The target is peptidyl-prolyl cis-trans isomerase.

Target sequence: MTESNQSPGRASTATLHTNLGDINLTLFPDHAPKTVANFVGLADGTKYYSQPNAKNETEGPFFDGSIFHRVIDGFMIQGGDPTGTGRGGPGYRFGDEFHPELQFDRPYLLAMANAGPGTNGSQFFITVARTPHLNFKHTIFGEVADQGSRDVVDTIATTGTGAADQPLEDIVIERVSVEFED

Starting minibinder sequence: SEEELEEILARGDEEPAAAIALMLALARRLRAGASARDVADELVAFLEDLHNSGPYIATDEDEEDGEGYSPEERLEAQREQALFLIRYYEERLQ

Modelled complex:
């Protein structure tokens, strides 16, 4: 039984709709507000970006049609690059949002990939193991919300991969839906 | 606390434990009157040295940060983040 919470304005959940199933995510806007706003704005196409999305356009939902381009069983699944090469991003970077209460002490955390301190763009990953060596290197901004979604993540994480840990058959984020609190 | 720090160090991955130990040491220095900018800069430098692995974005070596995010703006963002971490521990010192 939830309290009434018709507060304006903050995304608290998102769903990655993939060709292998849905991944429901709980977002942490109180711990990583800039990171959550970035993810949501890219996902629903309301944030400016200057690099082409998977449809070769510079507007609209940024993640639609992108893949999980790098998958390492026992570690994480990584996506959010519409080029699928691991080099892509939105054309801008922004700073880290670490919080001592959010550490890589459990699997199924949602976090930002980067190229060093303060280089967040669009690429993200979801862990499938405890990975404390990532603490204070990657912003945590959410987690996988339910067991059905964790099962989808595990299915992705154990897929066959080839060069550069890329899945042999594309695993596509077909669209992302975002929901504001309650 | 000192007991919590010892437990963290005993559990694990030396880099994260060293980062927390440094944050605690910098928090004590901040409480003792050290400059906020100085302690933040020290943590920024330490966290910069941690970068060597993890889920990465493949880049060319000289790739710029993009429009509207100069090296100075990145440093300020990282300084702000570092100070948040230090003050988090300062407020919780015994």
């Amino acid at each position: 039984m939830t309290e009434s919470n018709q507060s304006p304005g903050r995304a608290s959940t998102a769903t990655l709709h993939t060709n292998l199933g849905d991944i429901n995510l709980t977002l942490f806007p109180d711990h990583a507000p800039k990171t959550v706003a970035n993810f949501v704005g890219l996902a629903d196409g309301t944030k400016y970006y200057s690099q082409p999305n998977a449809k070769n356009e510079t507007e609209g939902p940024f993640f639609d049609g992108s893949i999980f381009h790098r998958v390492i069983d026992g570690f994480m699944i990584q996506g959010g690059d519409p080029t699928g090469t691991g080099r892509g991003g939105p054309g801008y970077r922004f700073g880290d949002e670490f919080h001592p209460e959010l550490q890589f002490d459990r699997p199924y955390l949602l976090a930002m990939a980067n190229a060093g301190p303060g280089t967040n763009g669009s690429q993200f990953f979801i862990t499938v193991a405890r990975t404390p060596h990532l603490n204070f290197k990657h912003t945590i901004f959410g987690e996988v919300a339910d067991q059905g979604s964790r099962d989808v993540v595990d299915t992705i994480a154990t897929t066959g991969t080839g060069a550069a840990d890329q899945p042999l058959e594309d695993i596509v984020i077909e669209r992302v839906s975002v929901e504001f609190e309650d | 606390s000192e007991e919590e720090l010892e437990e963290i160090l005993a559990r694990g991955d030396e880099e994260p434990a060293a980062a927390i130990a440094l944050m605690l040491a910098l928090a004590r220095r901040l409480r003792a009157g050290a400059s906020a900018r100085d302690v933040a800069d020290e943590l920024v430098a330490f966290l910069e040295d941690l970068h060597n692995s993890g889920p990465y974005i493949a880049t060319d070596e000289d790739e710029e940060d993009g429009e509207g995010y100069s090296p100075e703006e990145r440093l300020e963002a990282q300084r702000e983040q570092a100070l948040f971490l230090i003050r988090y521990y300062e407020e919780r010192l015994q």

All structures and binding effects here are computed rather than measured, and they may be mistaken.

## Trial 1

What does L50→E + E67→A do to the starting binder? L50, in helix 2, rests against target K137, while loop residue E67 grazes target G91.

Result: Predicted binding is reduced, and the starting design remains the current lead. E50 finds no stable partner, A67 only skims target G91, Y92 and R93, and binder E15 loses its salt bridge to target K137. Position 50 probably prefers a hydrophobic side chain, which can lie along a lysine's hydrocarbon stem.

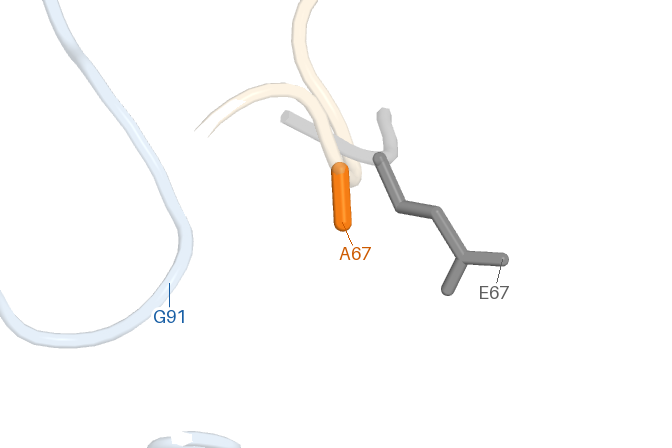
E67→A near target G91, with the old side chain gray, the new one orange and the target blue. Dashes in these pictures mark polar contacts in a single prediction; the text goes by what most predictions agree on, which may be fewer bonds.

## Trial 2

How does the binder fare with P16→T + Q81→N? P16, in helix 1, touches target H133 and N135. Q81, in helix 3, lies against target D96, E97 and F98 and hydrogen-bonds to the F98 backbone.

Result: The modelled interaction gets stronger, and both replacements enter the current lead. T16 hydrogen-bonds to target N135, while the shorter N81 keeps glutamine's contacts. Binder R11 also engages target E101, Q103 and D105. Threonine's hydroxyl plausibly helps by making a bond that proline's ring cannot, though neither replacement is tested alone.

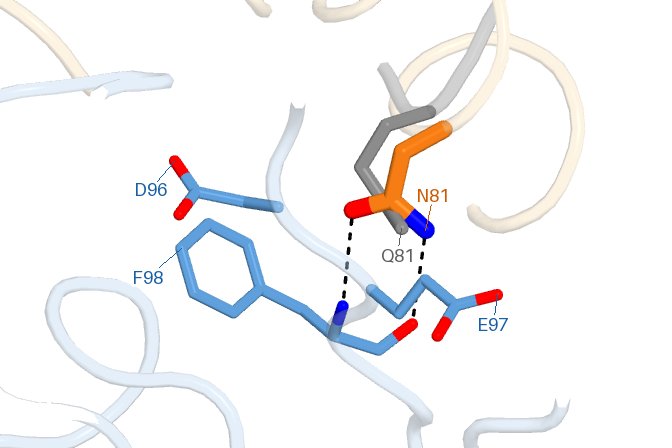
Q81→N beside target D96, E97 and F98.

## Trial 3

What follows from G12→L + E15→Q in helix 1? The backbone of binder G12 hydrogen-bonds to target R130, and binder E15 pairs with target K137.

Result: The pair is expected to reduce affinity sharply and is dropped. Neither new residue holds a contact, the binder shifts, and its R11 loses target E101, Q103 and D105. Bulk in place of glycine may disturb how helix 1 sits, although the lost charge could also contribute.

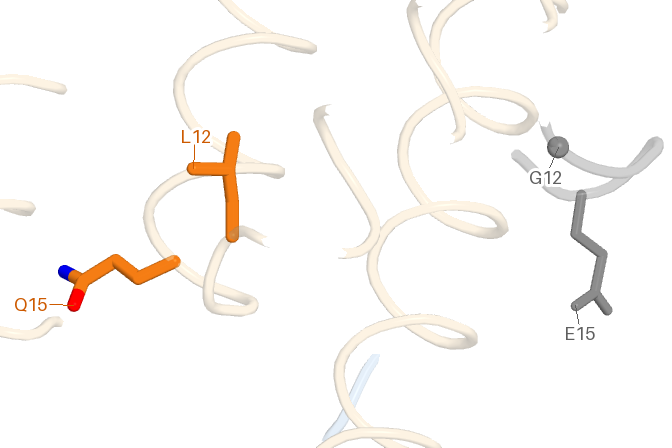
G12→L + E15→Q, with the old binder overlaid on the new pose and no target residue close enough to draw.

## Trial 4

What happens with E48→L + Y69→H? Binder E48, in helix 2, touches target P117. Y69, in the binder's loop, lies against target R93 and F94 and hydrogen-bonds to the target backbone at G95 and G118.

Result: Predicted binding is about the same, so the current lead stays. L48 still meets target P117, suggesting that this contact needs no charge. H69 merely brushes target R93, a loss perhaps offset by binder Y56 reaching target A115 and H138.

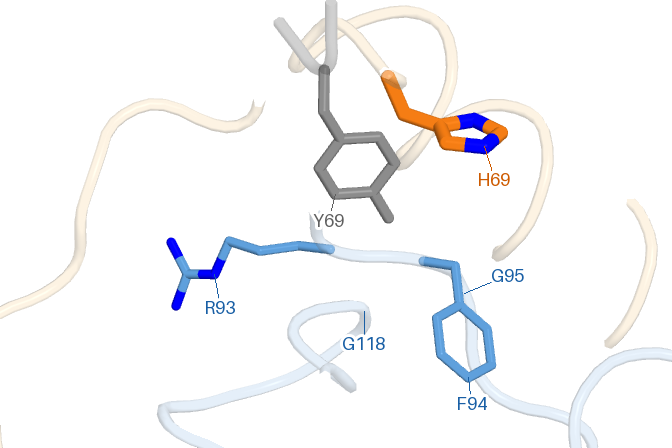
Y69→H with target R93, F94, G95 and G118.

## Trial 5

How does Y56→W + R74→E compare? Binder loop residue Y56 leans on target R70 and bonds through its backbone to target Q78. R74, in helix 3, touches target G118.

Result: This variant underperforms in silico and is set aside. W56 keeps tyrosine's contacts and E74 forms a salt bridge with target R93, but binder Y69 loses target F94, G95 and G118. The new charge pair may disturb the nearby loop, though trial 4 gives up those same contacts without a net cost.

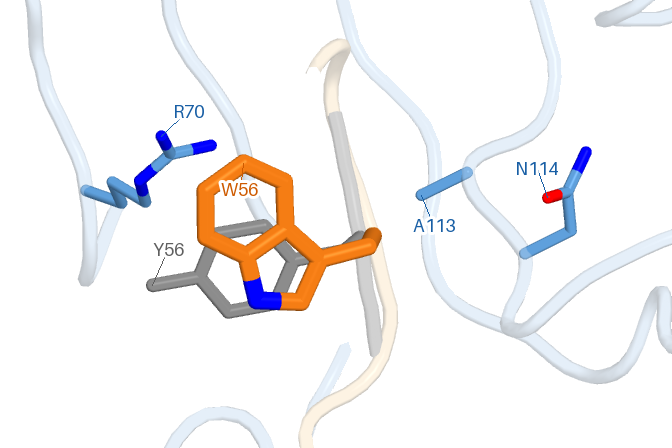
Y56→W near target R70, A113 and N114.

## Trial 6

Binder E15 forms a salt bridge with target K137, and binder L50 rests against the same lysine. What comes of E15→R + L50→F?

Result: Expected affinity hardly moves, and neither replacement is kept. R15 puts a positive charge near target K137, F50 settles against target F136, and the binder's loop rearranges its contacts. Aromatic packing may compensate for the charge repulsion.

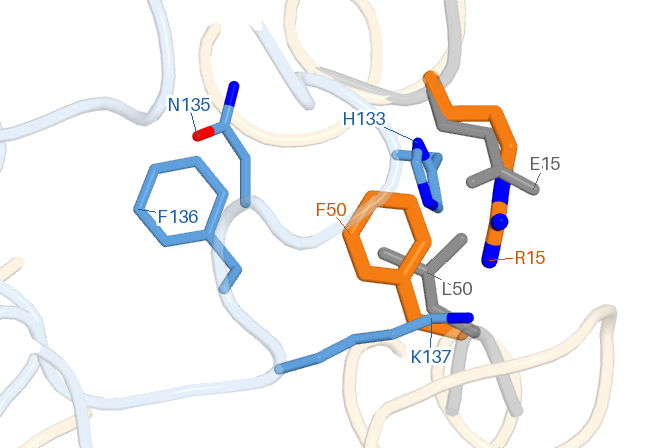
E15→R + L50→F among target H133, N135, F136 and K137.

## Trial 7

What is the effect of P55→S + Y88→N? Binder loop residue P55 occupies a pocket of target F75, M76, F125, L134 and H138, with a backbone bond to target N114. Y88, in helix 3, covers target H99, P100 and E101 and hydrogen-bonds to the last.

Result: The variant roughly ties with the current lead in silico and is not adopted. S55 makes only a backbone bond to target K137, and N88 scarcely reaches target P100. Binder I57 now meets target F75, so neighbouring loop residues may partly stand in for proline.

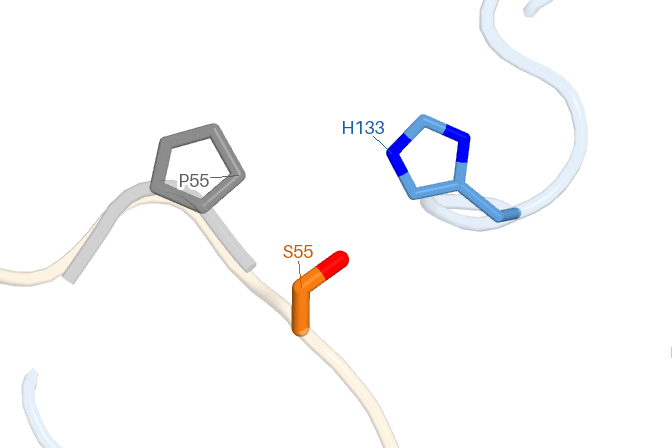
P55→S near target H133, with the old binder overlaid on the new pose.

## Trial 8

What does helix 1 make of R11→I + I20→V? Binder R11 forms a salt bridge with target D105, touches target Q103 and has hydrogen bonds with target E101 and R130. Binder I20 sits against target F136.

Result: Predicted binding is greatly reduced, and the current lead stands. The variant cannot be placed reliably on the target, so its contacts are unknown. Putting a hydrophobic group among polar partners, shortening the side chain beside target F136, or both could be responsible.

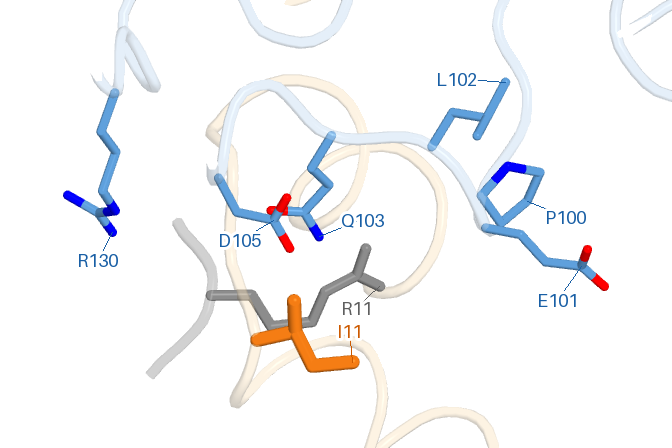
R11→I overlaid on the earlier pose, near target E101, Q103, D105 and R130.

## Trial 9

Where does D65→E + Y88→L leave the design? Binder loop residue D65 pairs with target R93, while binder Y88 lies along target H99, P100 and E101.

Result: It underperforms badly in silico, with no dependable binding position, and is discarded. Since position 88 accepts asparagine in trial 7, losing tyrosine alone seems an incomplete explanation. Leucine in particular, or the longer acid at 65, may fit poorly.

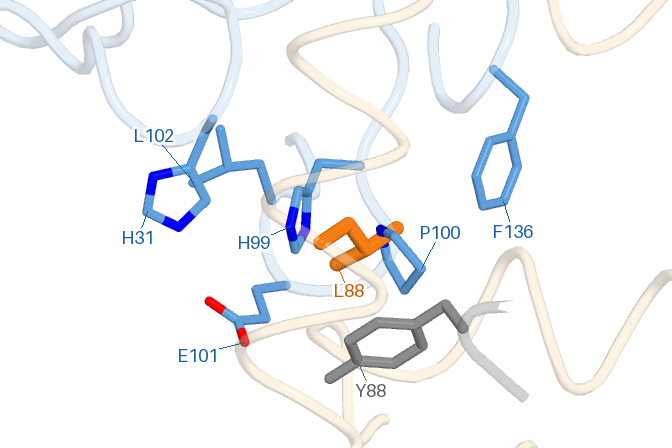
Y88→L overlaid on the earlier pose, near target H99, P100 and E101.

## Trial 10

What happens when side chains shrink through I57→S + L85→V? Binder loop residue I57 touches target R87, A113, N114 and Q123, bonding backbone to backbone with N114. L85, in helix 3, meets target F98, H99 and P100.

Result: The modelled interaction is about as strong as before, leaving the current lead in place. S57 retains all those partners except target R87, and V85 still reaches target F98 and P100. The backbone bond needs no particular side chain, which may explain the tolerance at 57.

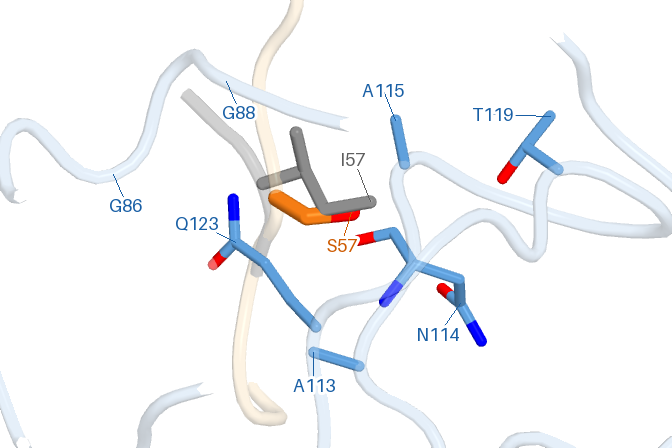
I57→S beside target A113, N114 and Q123.

## Trial 11

How does Q78→N + Y89→V play out in helix 3? Binder Q78 hydrogen-bonds to the side chain and backbone of target D96 and touches target G118. Binder Y89 rests on target P100.

Result: Predicted binding is essentially unchanged, and the pair is not carried forward. N78 preserves the bonds to target D96, suggesting that either amide serves. V89 has no lasting contact, but binder I8 reaches target P100 instead.

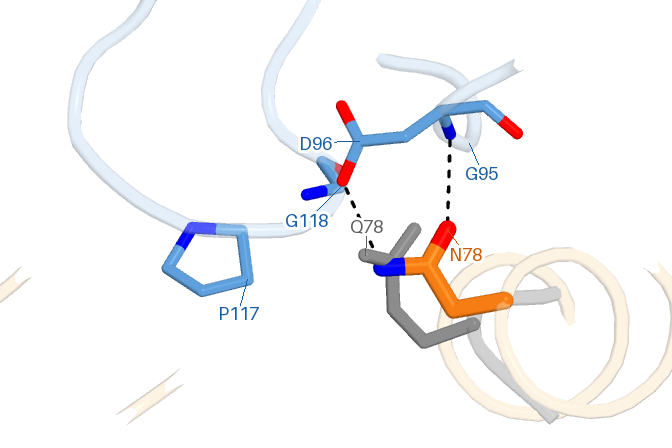
Q78→N with target G95, D96, P117 and G118.

## Trial 12

What do the aromatic replacements T59→F + D60→W bring to the loop? Binder T59 only grazes target R93 and A115, and binder D60 lightly touches target R87.

Result: No clear change in affinity is expected, so the current lead holds. F59 has no consistent partner, while W60 lies against target G88, A115 and Q123. That gain may be cancelled as binder P55 loses target N114 and H138 and binder Y56 leaves target R70.

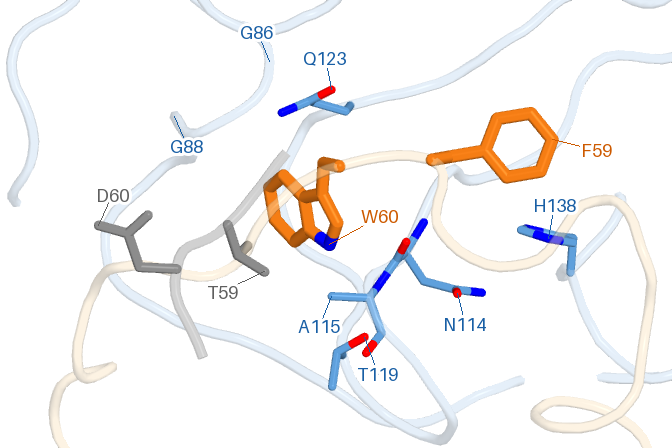
T59→F + D60→W near target G88, A115 and Q123, with the old binder overlaid on the new pose.

## Trial 13

Binder L50 touches target K137, while binder Y56 contacts target R70 and Q78. What does L50→M + Y56→G change?

Result: The two designs perform about equally in silico, and the current lead is retained. M50 still lies against target K137, consistent with a hydrophobic preference. G56 keeps the backbone bond to target Q78, so the ring's contact with target R70 appears dispensable.

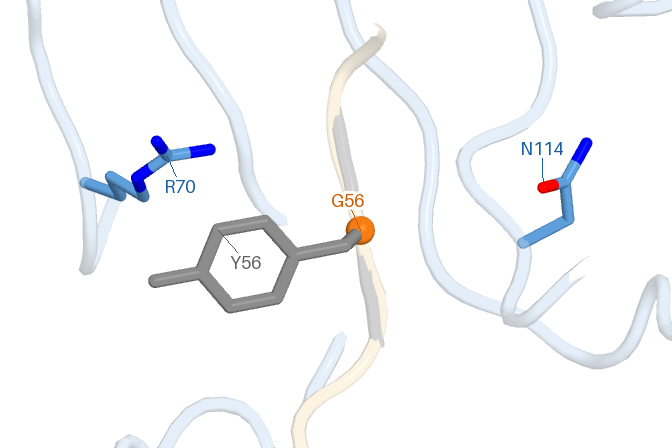
Y56→G near target R70 and N114.

## Trial 14

How does the design respond to E15→A + R74→Y? Binder E15 pairs with target K137, and binder R74 sits against target G118.

Result: The modelled interaction gets much weaker, and both replacements are dropped. A15 makes no stable contact, Y74 covers target P117 and G118, and binder Q78 loses its contact with that glycine. The ring may crowd this patch. The contacts do not readily explain so large a fall, since other variants lose the salt bridge harmlessly.

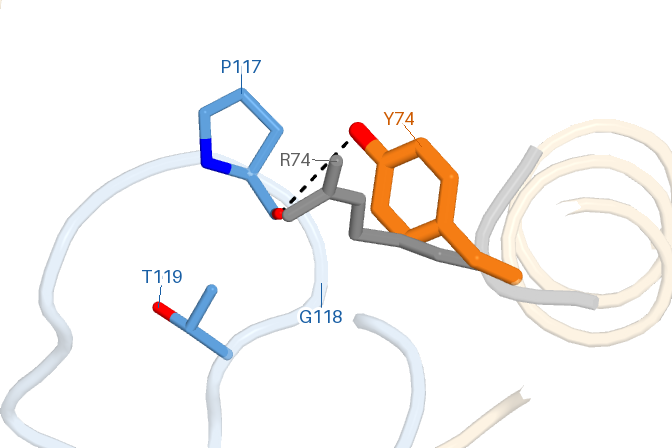
R74→Y beside target P117, G118 and T119.

## Trial 15

What comes of R11→Q + H51→Y? Binder R11 engages target E101, Q103, D105 and R130, whereas H51, in helix 2, just brushes target K137.

Result: Predicted binding is improved, and this variant becomes the current lead. Q11 holds no contact, but Y51 lies against target G116, P117 and K137, hydrogen-bonding to target N114 and the G116 backbone. The binder shifts, bringing its I8, L9 and D13 to target H133, P132 and R130, respectively. Tyrosine's longer reach and the reseating of helix 1 may both contribute.

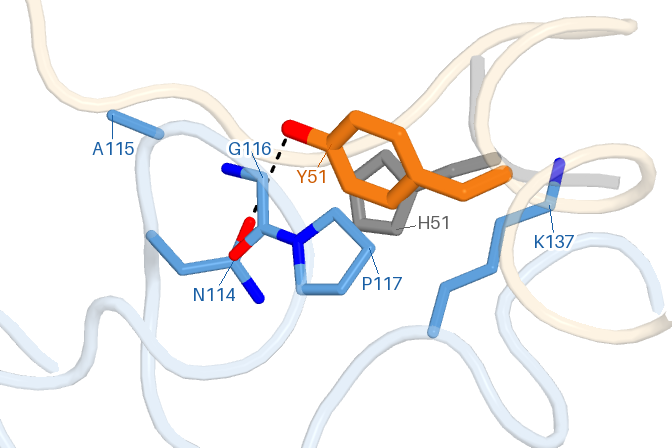
H51→Y among target N114, G116, P117 and K137.

## Trial 16

What does L47→I + Y51→F do in helix 2? Binder L47 touches target F98 and F136. Binder Y51 bonds to target N114 and G116 while resting on target P117 and K137.

Result: Expected affinity stays roughly level, and neither replacement is adopted. I47 keeps only target F98. F51 loses the hydrogen bonds but preserves the packing, and binder L50 and G54 gain contacts with target K137. The ring may matter more than its hydroxyl.

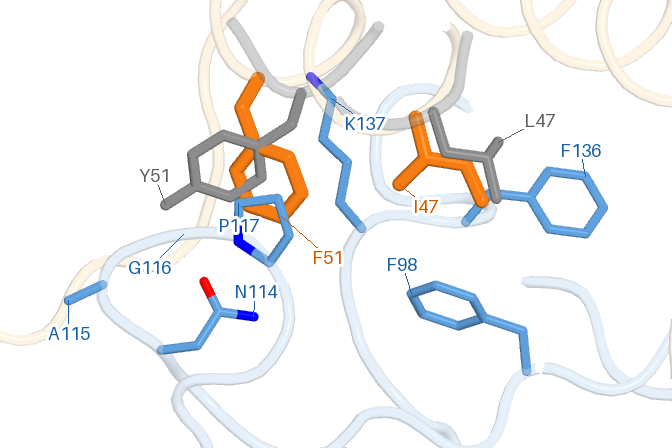
L47→I + Y51→F with target F98, N114, P117, F136 and K137.

## Trial 17

And what about L9→K + Y51→F? L9, in helix 1, touches target P132, and binder Y51 spans target N114, G116, P117 and K137.

Result: Predicted binding is again little changed, so the current lead remains. K9 still meets target P132, presumably through its hydrocarbon stem. F51 covers the same patch as tyrosine, further suggesting that the hydroxyl is optional.

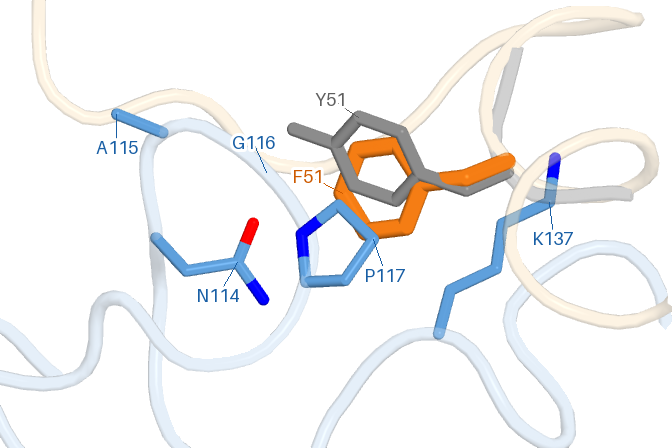
Y51→F beside target N114, G116, P117 and K137.

## Trial 18

How does Y51→M + L85→Q fare? The ring of binder Y51 sits against target G116, P117 and K137, while binder L85 contacts target F98, H99 and P100.

Result: These replacements are expected to reduce affinity severely and are not kept. No trustworthy arrangement of the complex emerges. Flexible methionine may be a poor substitute for a flat ring, or polar glutamine may suit target F98 and P100 less than leucine or valine does.

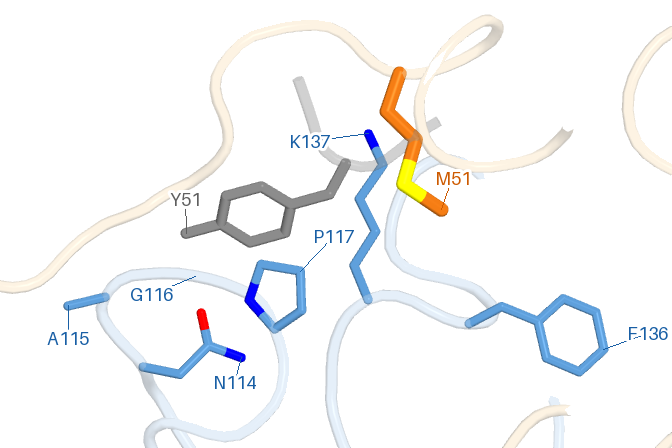
Y51→M overlaid on the earlier pose, near target N114, G116, P117 and K137.

## What does this target want from a binder?

The best design overall comes from trial 15 and carries R11→Q + P16→T + H51→Y + Q81→N. It outperforms the start in silico, with a confidently predicted interface.

Final sequence: SEEELEEILAQGDEETAAAIALMLALARRLRAGASARDVADELVAFLEDLYNSGPYIATDEDEEDGEGYSPEERLEAQRENALFLIRYYEERLQ

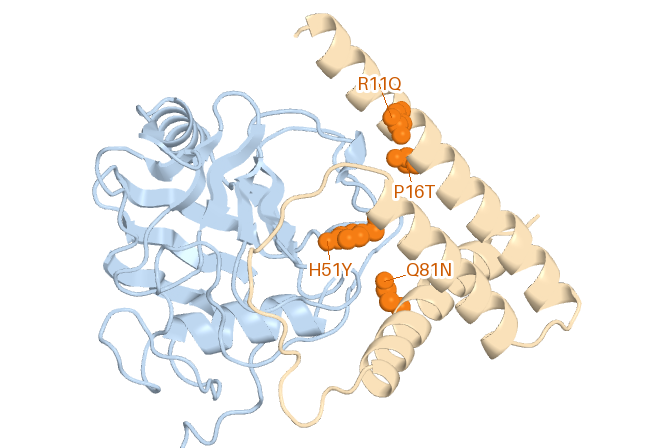
The final complex, with the target pale blue, the binder pale orange and side chains that differ from the start as orange spheres.

The predictions favor tyrosine or phenylalanine at binder position 51, against target G116, P117 and K137. They also favor designs with threonine at 16, bonding to target N135, and amides at 78 and 81, bonding to target D96 and the F98 backbone. Hydrophobic binder residues at 19, 20, 23 and 47 cover target F136, and leucine or valine at 85 meets target F98 and P100.

The binder's loop appears more adaptable and relies partly on backbone bonds. In the final model, its I57 fills the pocket around target F75, M76 and F125 that binder P55 occupies at the start, while its acidic E61 and D65 pair with target R93.

The predictions argue against an acid at binder position 50 and glutamate or tyrosine at 74, as well as G12→L + E15→Q, R11→I + I20→V, D65→E + Y88→L and Y51→M + L85→Q. Because replacements come in pairs, each preference at a single position remains an inference.